Side-chain preferences of an antibody against a green algal small ubiquitin-related modifier

A helical glutamate, surrounded by antibody aromatic rings and a lysine, lay at the centre of the modelled site on the small ubiquitin-related modifier from Chlorophyta. The binder was an antibody Fv. All structures and binding changes described here came from computational prediction, and none was measured.

Target sequence: MGENKPETKQEQKGGETINIKVKDQDSNEVHFRVKTTTKFDKIMSAFCEKRGIDKQLTRFIFDGHRLRPDQTPQEVDMEEGDSIDMMLEQVGGSFKL

Starting design: VH: EVQLVQSGAEVKKPGASVKVSCKASGYNINDYFMHWVRQAPGQGLEWIGYILAELEYTTYRRKFQGRVTMTADTSTSTVYMELSSLRSEDTAVYYCARKGSNSYYLDYWGQGTLVTVSS VL: DVQVTQSPSSLSASVGDRVTITCRSSQSNPYVPANKLLSWYLHKPGKAPQLLIYEGSNRASGVPDRFSGSGSGTDFTLTISSLQPEDFATYYCQQYYIGTYTFGQGTKVEIK

Co-folded model of the target and the binder:
């Protein structure tokens, strides 16, 4: 008789904390250890403050989709070691993709 | 009303450490970066670094890297700055200051904490 | 690090005078317009610094309209149109550059 109780071993990286990376177009990386319920707004703000970038001029891409500030790693199925790409929007200067 | 209230003055010997507290009220410390700035006697304002409390995400000016540690206790709405291996040149008034939302300026400041390092 | 230089380092003026303080930085941030990165503070002995001007030209809450900020690029100016006795203080500009915050050396304004 198999186990059909709360001792499931099927939970992968579903713990409450994961390590993720944010990278810009120049290959600069910042690493974050965050709860899977942490809103991306905090992660985006920390990255932009460190890198000297106006957050309003950025977009953050994961798995082909632009992340919204109110989303969380859990909502977009991020796992341990996953990477987010930050790209600049054009504002009176160079435009990077 | 936003208020930042800091711990009292301290006198330390060279080689010791000091931990200054900054208690915030009137807002949620998880929503704003907290900065630390100091002023040595006869000198101007000198930026030390910042913390974002929710992530304990920190950045320090290079000259303080390795000697400064910033932490936060969200349950008491308090941010701490610890400076180690103190030298007489670290004698200063230490201020906490909140960064404005989506900005690059410090809108509210604590009253300051005098740290005296005497040889 | 970026250098932020104020001029003059000190001045003495009478009540009612127009006072001008300049702030020059050695570089501007490549990703953010320079005016968004420049702020001015007032500091009196024994008191906390106080934000006067943010983002180059905006007065902070409660700051009298005799204080104005202007400038662009690497050159910014704080003007006090009619100096009052309570304006005796040291004034600092501050710039952000790629993760760091740098203050000018300060300008001490003394009232005769």
């Amino acid at each position: 008789m198999g186990e059909n109780k709360p001792e499931t071993k099927q939970e992968q990286k579903g713990g409450e904390t994961i390590n993720i990376k944010v990278k810009d177009q120049d290959s600069n990386e910042v690493h974050f250890r965050v709860k899977t319920t942490t809103k991306f707004d905090k992660i985006m703000s920390a990255f932009c403050e460190k890198r000297g970038i106006d957050k309003q001029l950025t977009r953050f891409i994961f798995d082909g989709h632009r992340l919204r500030p109110d989303q969380t790693p859990q909502e977009v199925d991020m796992e341990e070691g996953d990477s987010i790409d930050m790209m600049l929007e054009q504002v009176g200067g160079s435009f990077k993709l | 009303e936003v208020q930042l209230v800091q711990s009292g003055a301290e006198v330390k010997k060279p080689g010791a450490s000091v931990k200054v507290s900054c208690k915030a009220s009137g807002y949620n410390i998880n929503d704003y970066f907290m900065h630390w700035v100091r002023q040595a006697p006869g000198q101007g304002l000198e930026w030390i670094g910042y913390i974002l409390a929710e992530l304990e995400y920190t950045t320090y000016r290079r000259k303080f890297q390795g000697r400064v540690t910033m932490t936060a206790d969200t349950s008491t709405s308090t941010v701490y700055m610890e400076l180690s291996s103190l030298r007489s040149e670290d004698t200063a008034v230490y201020y906490c200051a909140r960064k404005g939302s989506n900005s690059y300026y410090l809108d509210y400041w604590g009253q300051g904490t005098l740290v005296t390092v005497s040889s | 690090d970026v250098q932020v230089t104020q001029s003059p380092s000190s001045l003495s003026a009478s009540v009612g005078d127009r006072v001008t303080i300049t702030c020059r930085s050695s570089q501007s941030n490549p990703y953010v317009p320079a005016n968004k990165l420049l702020s001015w503070y007032l500091h009196k002995p024994g008191k906390a610094p106080q934000l006067l001007i943010y983002e180059g030209s905006n007065r902070a809450s409660g700051v009298p309209d005799r204080f104005s900020g202007s400038g662009s690029g690497t050159d910014f100016t704080l003007t006090i149109s009619s100096l009052q006795p309570e304006d005796f203080a040291t004034y600092y500009c501050q710039q952000y550059y790629i993760g760091t915050y740098t203050f000018g050396q300060g300008t001490k304004v003394e009232i005769k």

Numbering is sequential along each chain. Antibody residues are marked heavy or light, and all others belong to the target. Initially, heavy F33, heavy Y50, heavy K99 and light Y101 met the central glutamate, E49. CDR-H1 and CDR-H2 engaged K42, CDR-H2 also covered V30 and F32, and the light chain reached G52, D54 and L88. Each variant was made from and compared with the working design, the best obtained up to that point.

The first variant was light Y31L+V32Y+I98A. In CDR-L1, light Y31 had rested on L88 and light V32 on D54, while light I98 in CDR-L3 grazed K50, R51 and G52. Predicted affinity decreased sharply. No reliable pose emerged, and the loss could not be assigned to any one substitution.

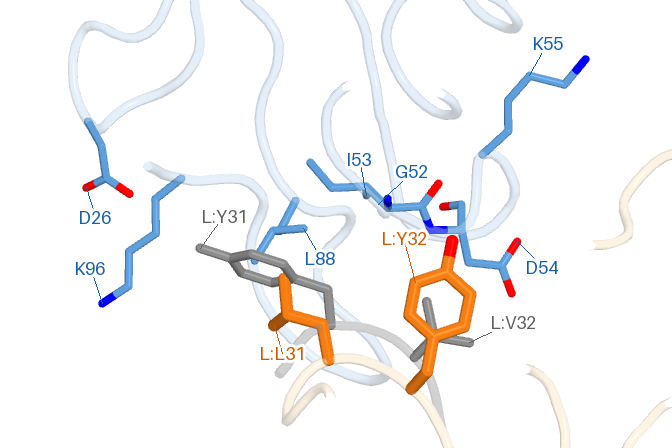
Light V32Y and Y31L near target D54 and L88, with old side chains gray, new ones orange and target residues blue. The close-ups each come from a single predicted structure, whose polar contacts are dashed; the text counts only contacts that most of the models share.

Heavy N30E replaced a CDR-H1 asparagine whose backbone hydrogen-bonded to K42. Predicted binding was essentially unchanged. The glutamate only brushed K42, so the added charge produced no new salt bridge.

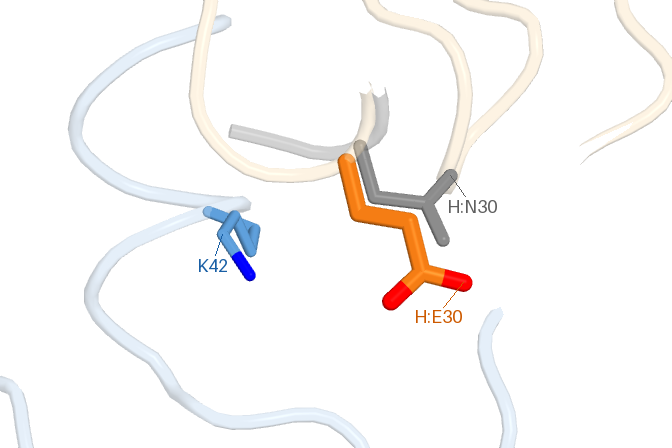
Heavy N30E beside target K42.

Light Y96R removed a CDR-L3 tyrosine that lay against G52 and hydrogen-bonded to the backbone of E49 and G52. The variant matched the working design in silico. Arginine lost the bond to G52 but added packing and a salt bridge with E49, an exchange that may have balanced out.

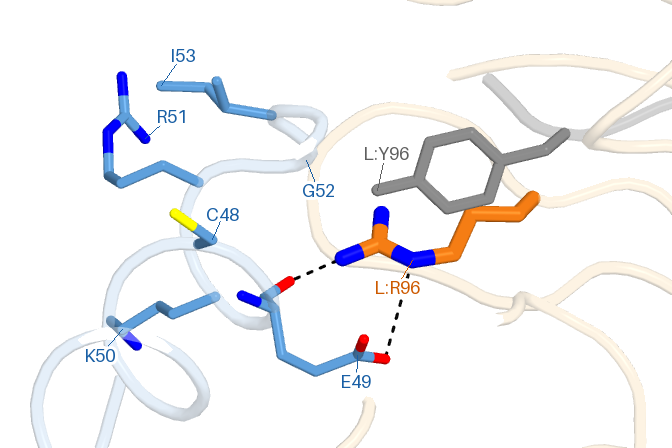
Light Y96R with target residues C48 to I53.

Heavy L55I was combined with light K36E+G99I. The CDR-H2 leucine had packed against F32 and K42, whereas light K36 skimmed D54 and light G99 skimmed E49, K50 and G52. A large predicted loss followed, and the complex could not be modelled with confidence. Repulsion between the new glutamate and D54, or crowding where glycine had been, were plausible causes, but neither was isolated.

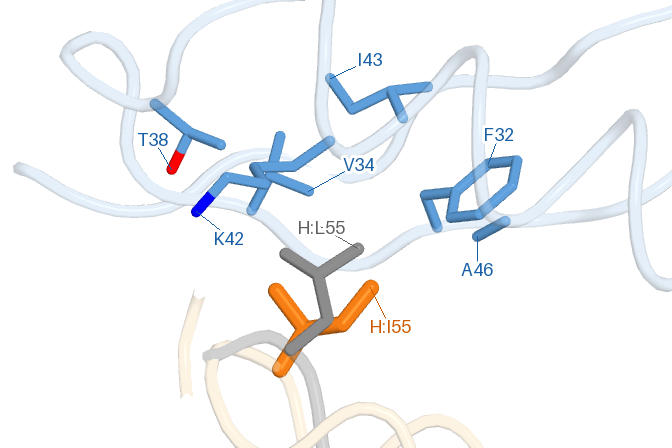
Heavy L55I laid onto the earlier design's pose, near target F32, V34, K42 and I43.

Heavy F33Y added a hydroxyl to the CDR-H1 ring that contacted S45, A46 and E49. This was predicted to weaken binding. The pose was uncertain, although the original ring's position against the helix suggested little room for an extra polar group.

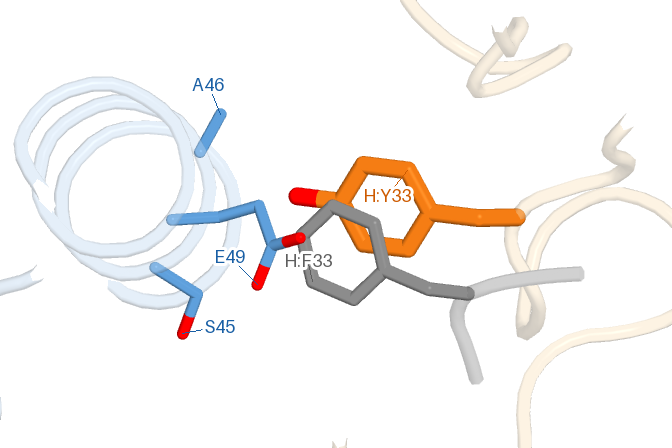
Heavy F33Y facing target S45, A46 and E49.

Heavy Y57F took the hydroxyl off a CDR-H2 ring seated among V30, F32, A46 and K50. Predicted affinity increased greatly, and this became the working design. Phenylalanine kept the same partners, while heavy T59 gained a hydrogen bond to K50 and heavy F33 lost contact with S45. The largely nonpolar patch between strand and helix probably suited a ring that could be buried without stripping water from a hydroxyl.

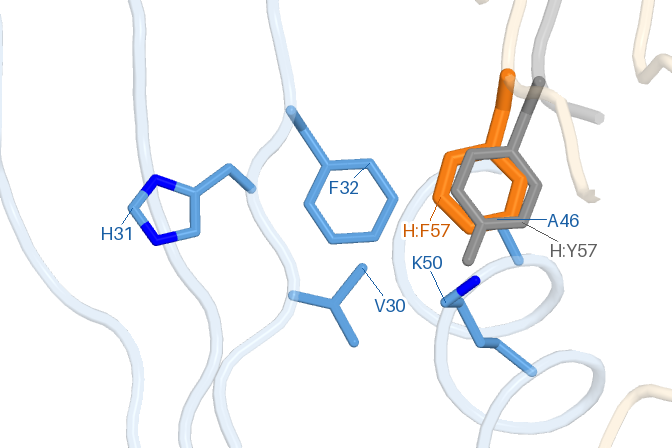
Heavy Y57F among target V30, F32, A46 and K50.

The next variant joined heavy G100A+N102D with light Y96F. Neither CDR-H3 residue had a persistent target contact, and the light-chain tyrosine bonded to the backbone of E49 and G52. The combination outperformed the working design in silico, and all three substitutions were carried forward. Heavy D102 formed a salt bridge with K55, heavy A100 remained without a partner, and light F96 kept only its packing on G52. Elsewhere, heavy F33 regained S45, and light Y31 engaged L88 and made a backbone-to-backbone hydrogen bond with D54. The new charge pair was a plausible contributor, though it was not tested alone.

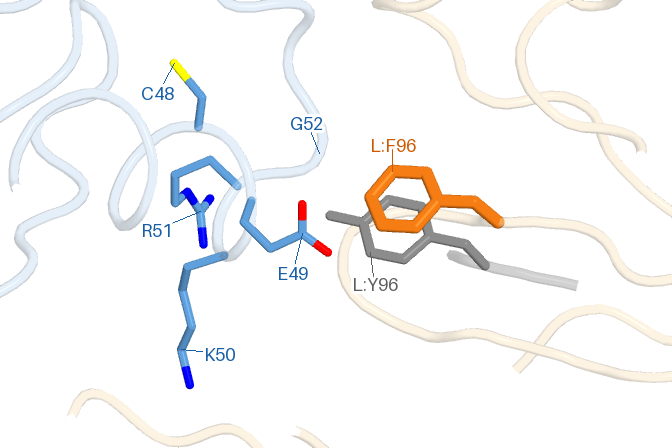
Light Y96F with target residues C48 to G52.

Heavy K99L exchanged the CDR-H3 lysine that both packed and formed a salt bridge with E49. The result was a predicted loss. Leucine scarcely reached E49, and light Y31 lost its contact with I53 and its bond to D54. The target glutamate appeared to need a positive partner here.

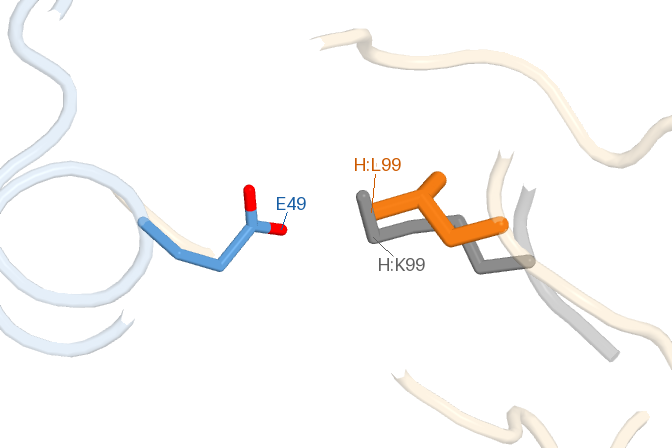
Heavy K99L beside target E49.

Light A34S altered a CDR-L1 alanine with no lasting target contact. Predicted affinity stayed about level. Serine likewise found no partner, consistent with a position outside the interface.

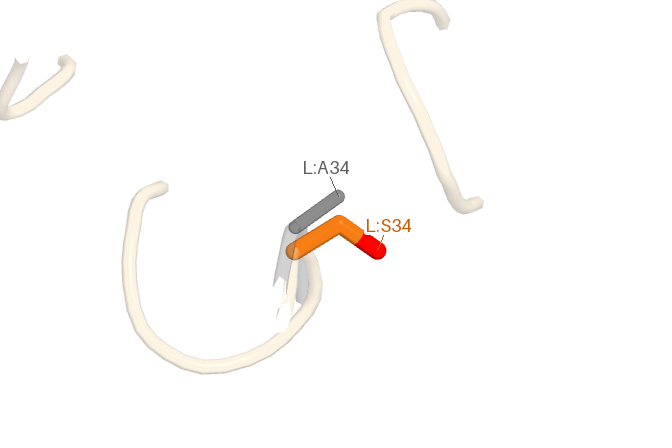
Light A34S, with no target residue close enough to draw.

Heavy D31Y replaced a CDR-H1 aspartate that was ion-paired with K42. The variant underperformed in silico. Tyrosine lay against the lysine, but this packing apparently could not make up for the missing charge attraction.

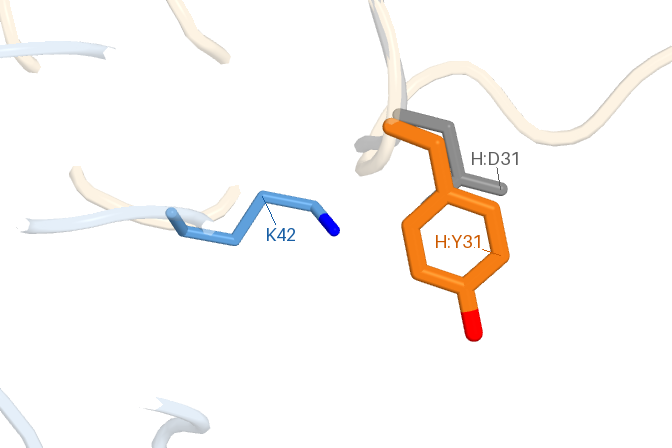
Heavy D31Y beside target K42.

Heavy S101L enlarged a CDR-H3 serine that had no regular contact with the target. It was predicted to strengthen binding and entered the working design. Leucine settled against S45, heavy D102 hydrogen-bonded to the same serine, and heavy E54 added packing on K42. Extending CDR-H3 over the helix seemed to outweigh several costs: heavy D102 approached the like-charged D41, heavy F33 left S45 and A46, and heavy K99 kept only its salt bridge to E49.

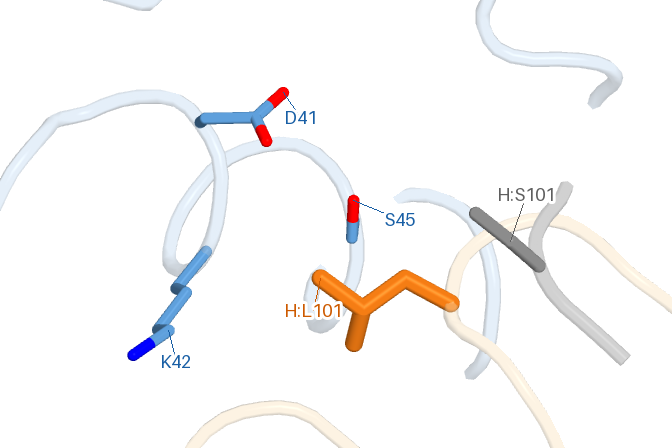
Heavy S101L near target D41, K42 and S45.

Heavy F33L+L55I was then paired with light Y31H. Heavy F33 had contacted E49, heavy L55 had covered F32, K42 and I43, and light Y31 had touched I53, L88 and F95 while bonding to the D54 backbone. There was no clear predicted gain or loss. Heavy L33 stayed on E49, heavy I55 met F32 and V34, and light H31 met I53 and L97, while heavy L101 took over packing on K42 from heavy E54. The new contacts may simply have offset those lost.

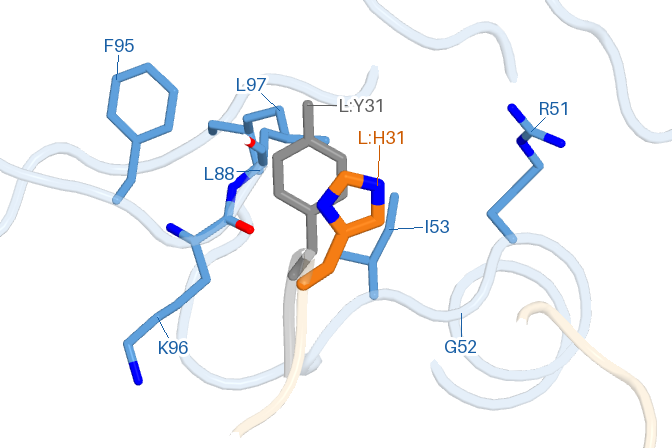
Light Y31H near target I53, L88, F95 and L97.

Another variant combined heavy F33N+Y104R with light Y31N. It replaced the ring on E49, a CDR-H3 tyrosine in marginal contact with E49, I53 and D54, and the light-chain ring on I53, L88 and F95. It underperformed by a wide margin in silico. Heavy R104 formed a salt bridge with E49 and bonded to the backbone of C48 and I53, but both asparagines made only glancing contact. Heavy L55 also lost I43, and heavy L101 lost S45. The added polar contacts probably failed to compensate for lost packing, although the individual effects could not be separated.

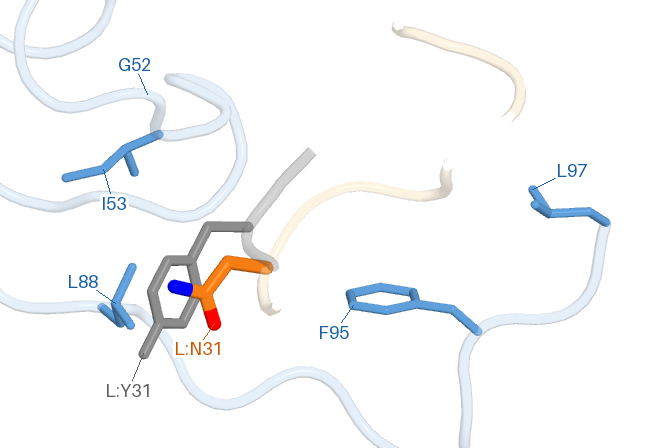
Light Y31N near target I53, L88 and F95.

Light F96Y returned the original hydroxyl to the ring resting on G52. Predicted affinity hardly moved, and phenylalanine was retained. The hydrogen bonds to the E49 and G52 backbone reappeared, while light Y31 lost its bond to D54. This suggested that the earlier three-substitution gain owed more to its heavy-chain changes.

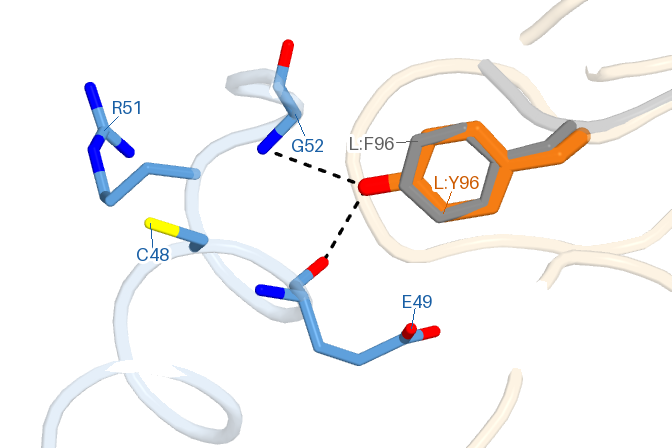
Light F96Y with target C48, E49, R51 and G52.

Light A34V enlarged the CDR-L1 alanine, which by then grazed L97. The variant performed much like the working design in silico. Valine made no sustained contact, again pointing to a peripheral position.

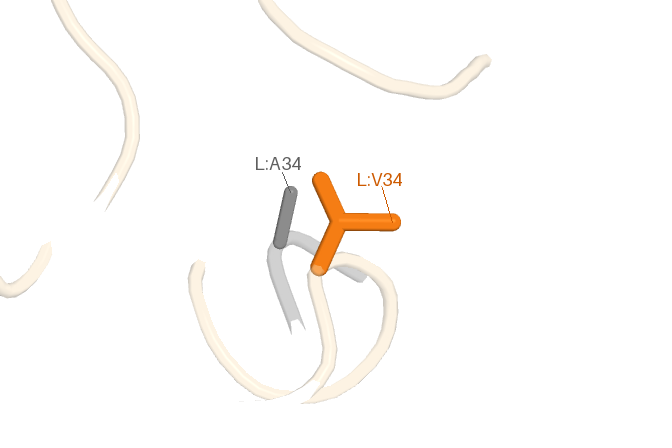
Light A34V, with no target residue within drawing distance.

Heavy N30I changed the asparagine whose main chain bonded to K42. The substitution was predicted to be neutral. Isoleucine preserved that bond, as might be expected of an interaction made through the backbone.

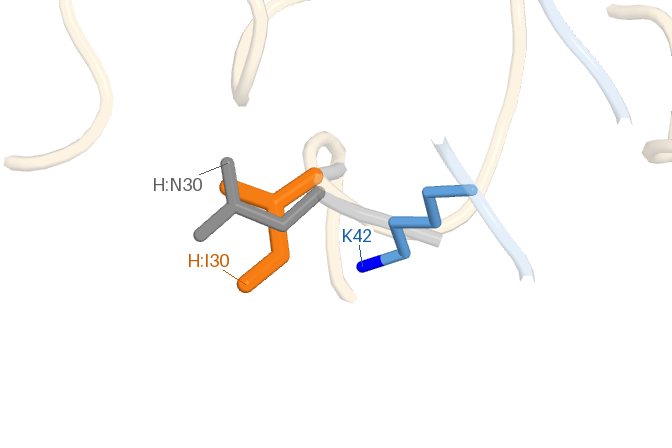
Heavy N30I beside target K42.

Light K36Q removed the charge from a CDR-L1 lysine that had come to form a salt bridge with D54. Predicted binding remained similar. Glutamine only skimmed D54, and the backbone bond from light Y31 to D54 also disappeared, implying that neither interaction contributed much.

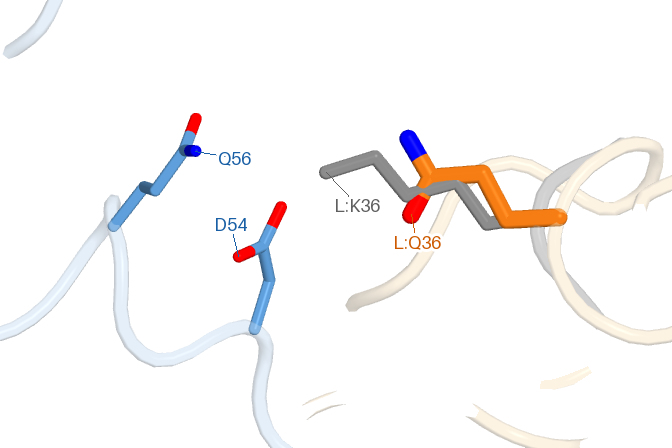
Light K36Q near target D54 and Q56.

Light Y31F deleted the hydroxyl from the ring lying against I53, L88 and F95. Predicted affinity showed no appreciable change. Phenylalanine kept I53 and the backbone bond to D54, so the contacts with L88 and F95 appeared dispensable.

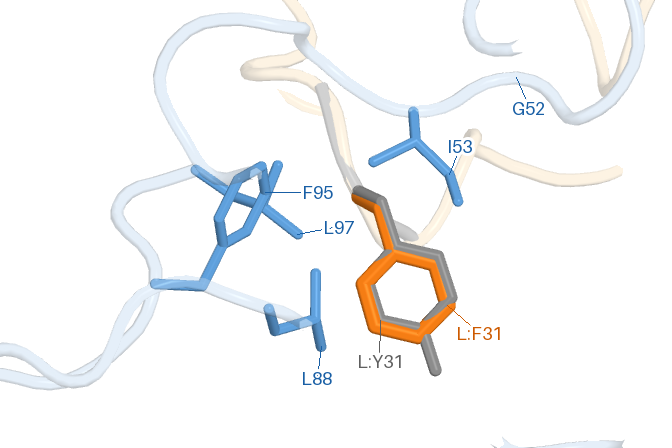
Light Y31F near target I53, L88, F95 and L97.

The best design overall carried heavy Y57F+G100A+S101L+N102D and light Y96F. It far outperformed the starting design in silico, and its interface was predicted with confidence.

Final design: VH: EVQLVQSGAEVKKPGASVKVSCKASGYNINDYFMHWVRQAPGQGLEWIGYILAELEFTTYRRKFQGRVTMTADTSTSTVYMELSSLRSEDTAVYYCARKALDSYYLDYWGQGTLVTVSS VL: DVQVTQSPSSLSASVGDRVTITCRSSQSNPYVPANKLLSWYLHKPGKAPQLLIYEGSNRASGVPDRFSGSGSGTDFTLTISSLQPEDFATYYCQQFYIGTYTFGQGTKVEIK

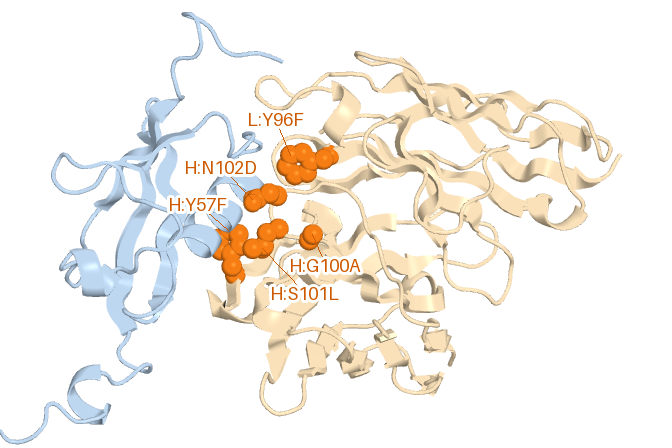
The whole final complex, with the target pale blue, the binder pale orange and side chains that differ from the start as orange spheres.

Taken together, the predictions favored opposite charges facing the target helix, supported by nonpolar packing. K42 was met by acidic heavy D31 and heavy E54, and E49 by basic heavy K99 amid the rings of heavy F33, heavy Y50 and light Y101. The clearest single preferences were phenylalanine at heavy 57, over V30, F32 and A46, and leucine at heavy 101, against S45. Aspartate at heavy 102, facing K55, was favored as part of a combination. At light 31, tyrosine, phenylalanine and histidine all maintained contact with I53, suggesting a preference for a ring, whereas heavy 30, light 34 and light 96 tolerated every residue tried.

The predictions argued against a hydroxyl on the ring at heavy 33 or heavy 57, and against trading the charge at heavy 31 or heavy 99 for hydrophobic bulk. More tentatively, since the evidence came from combined substitutions, they disfavored an acid near D54, a bulky residue at light 99, and small polar side chains in place of the rings at heavy 33 and light 31.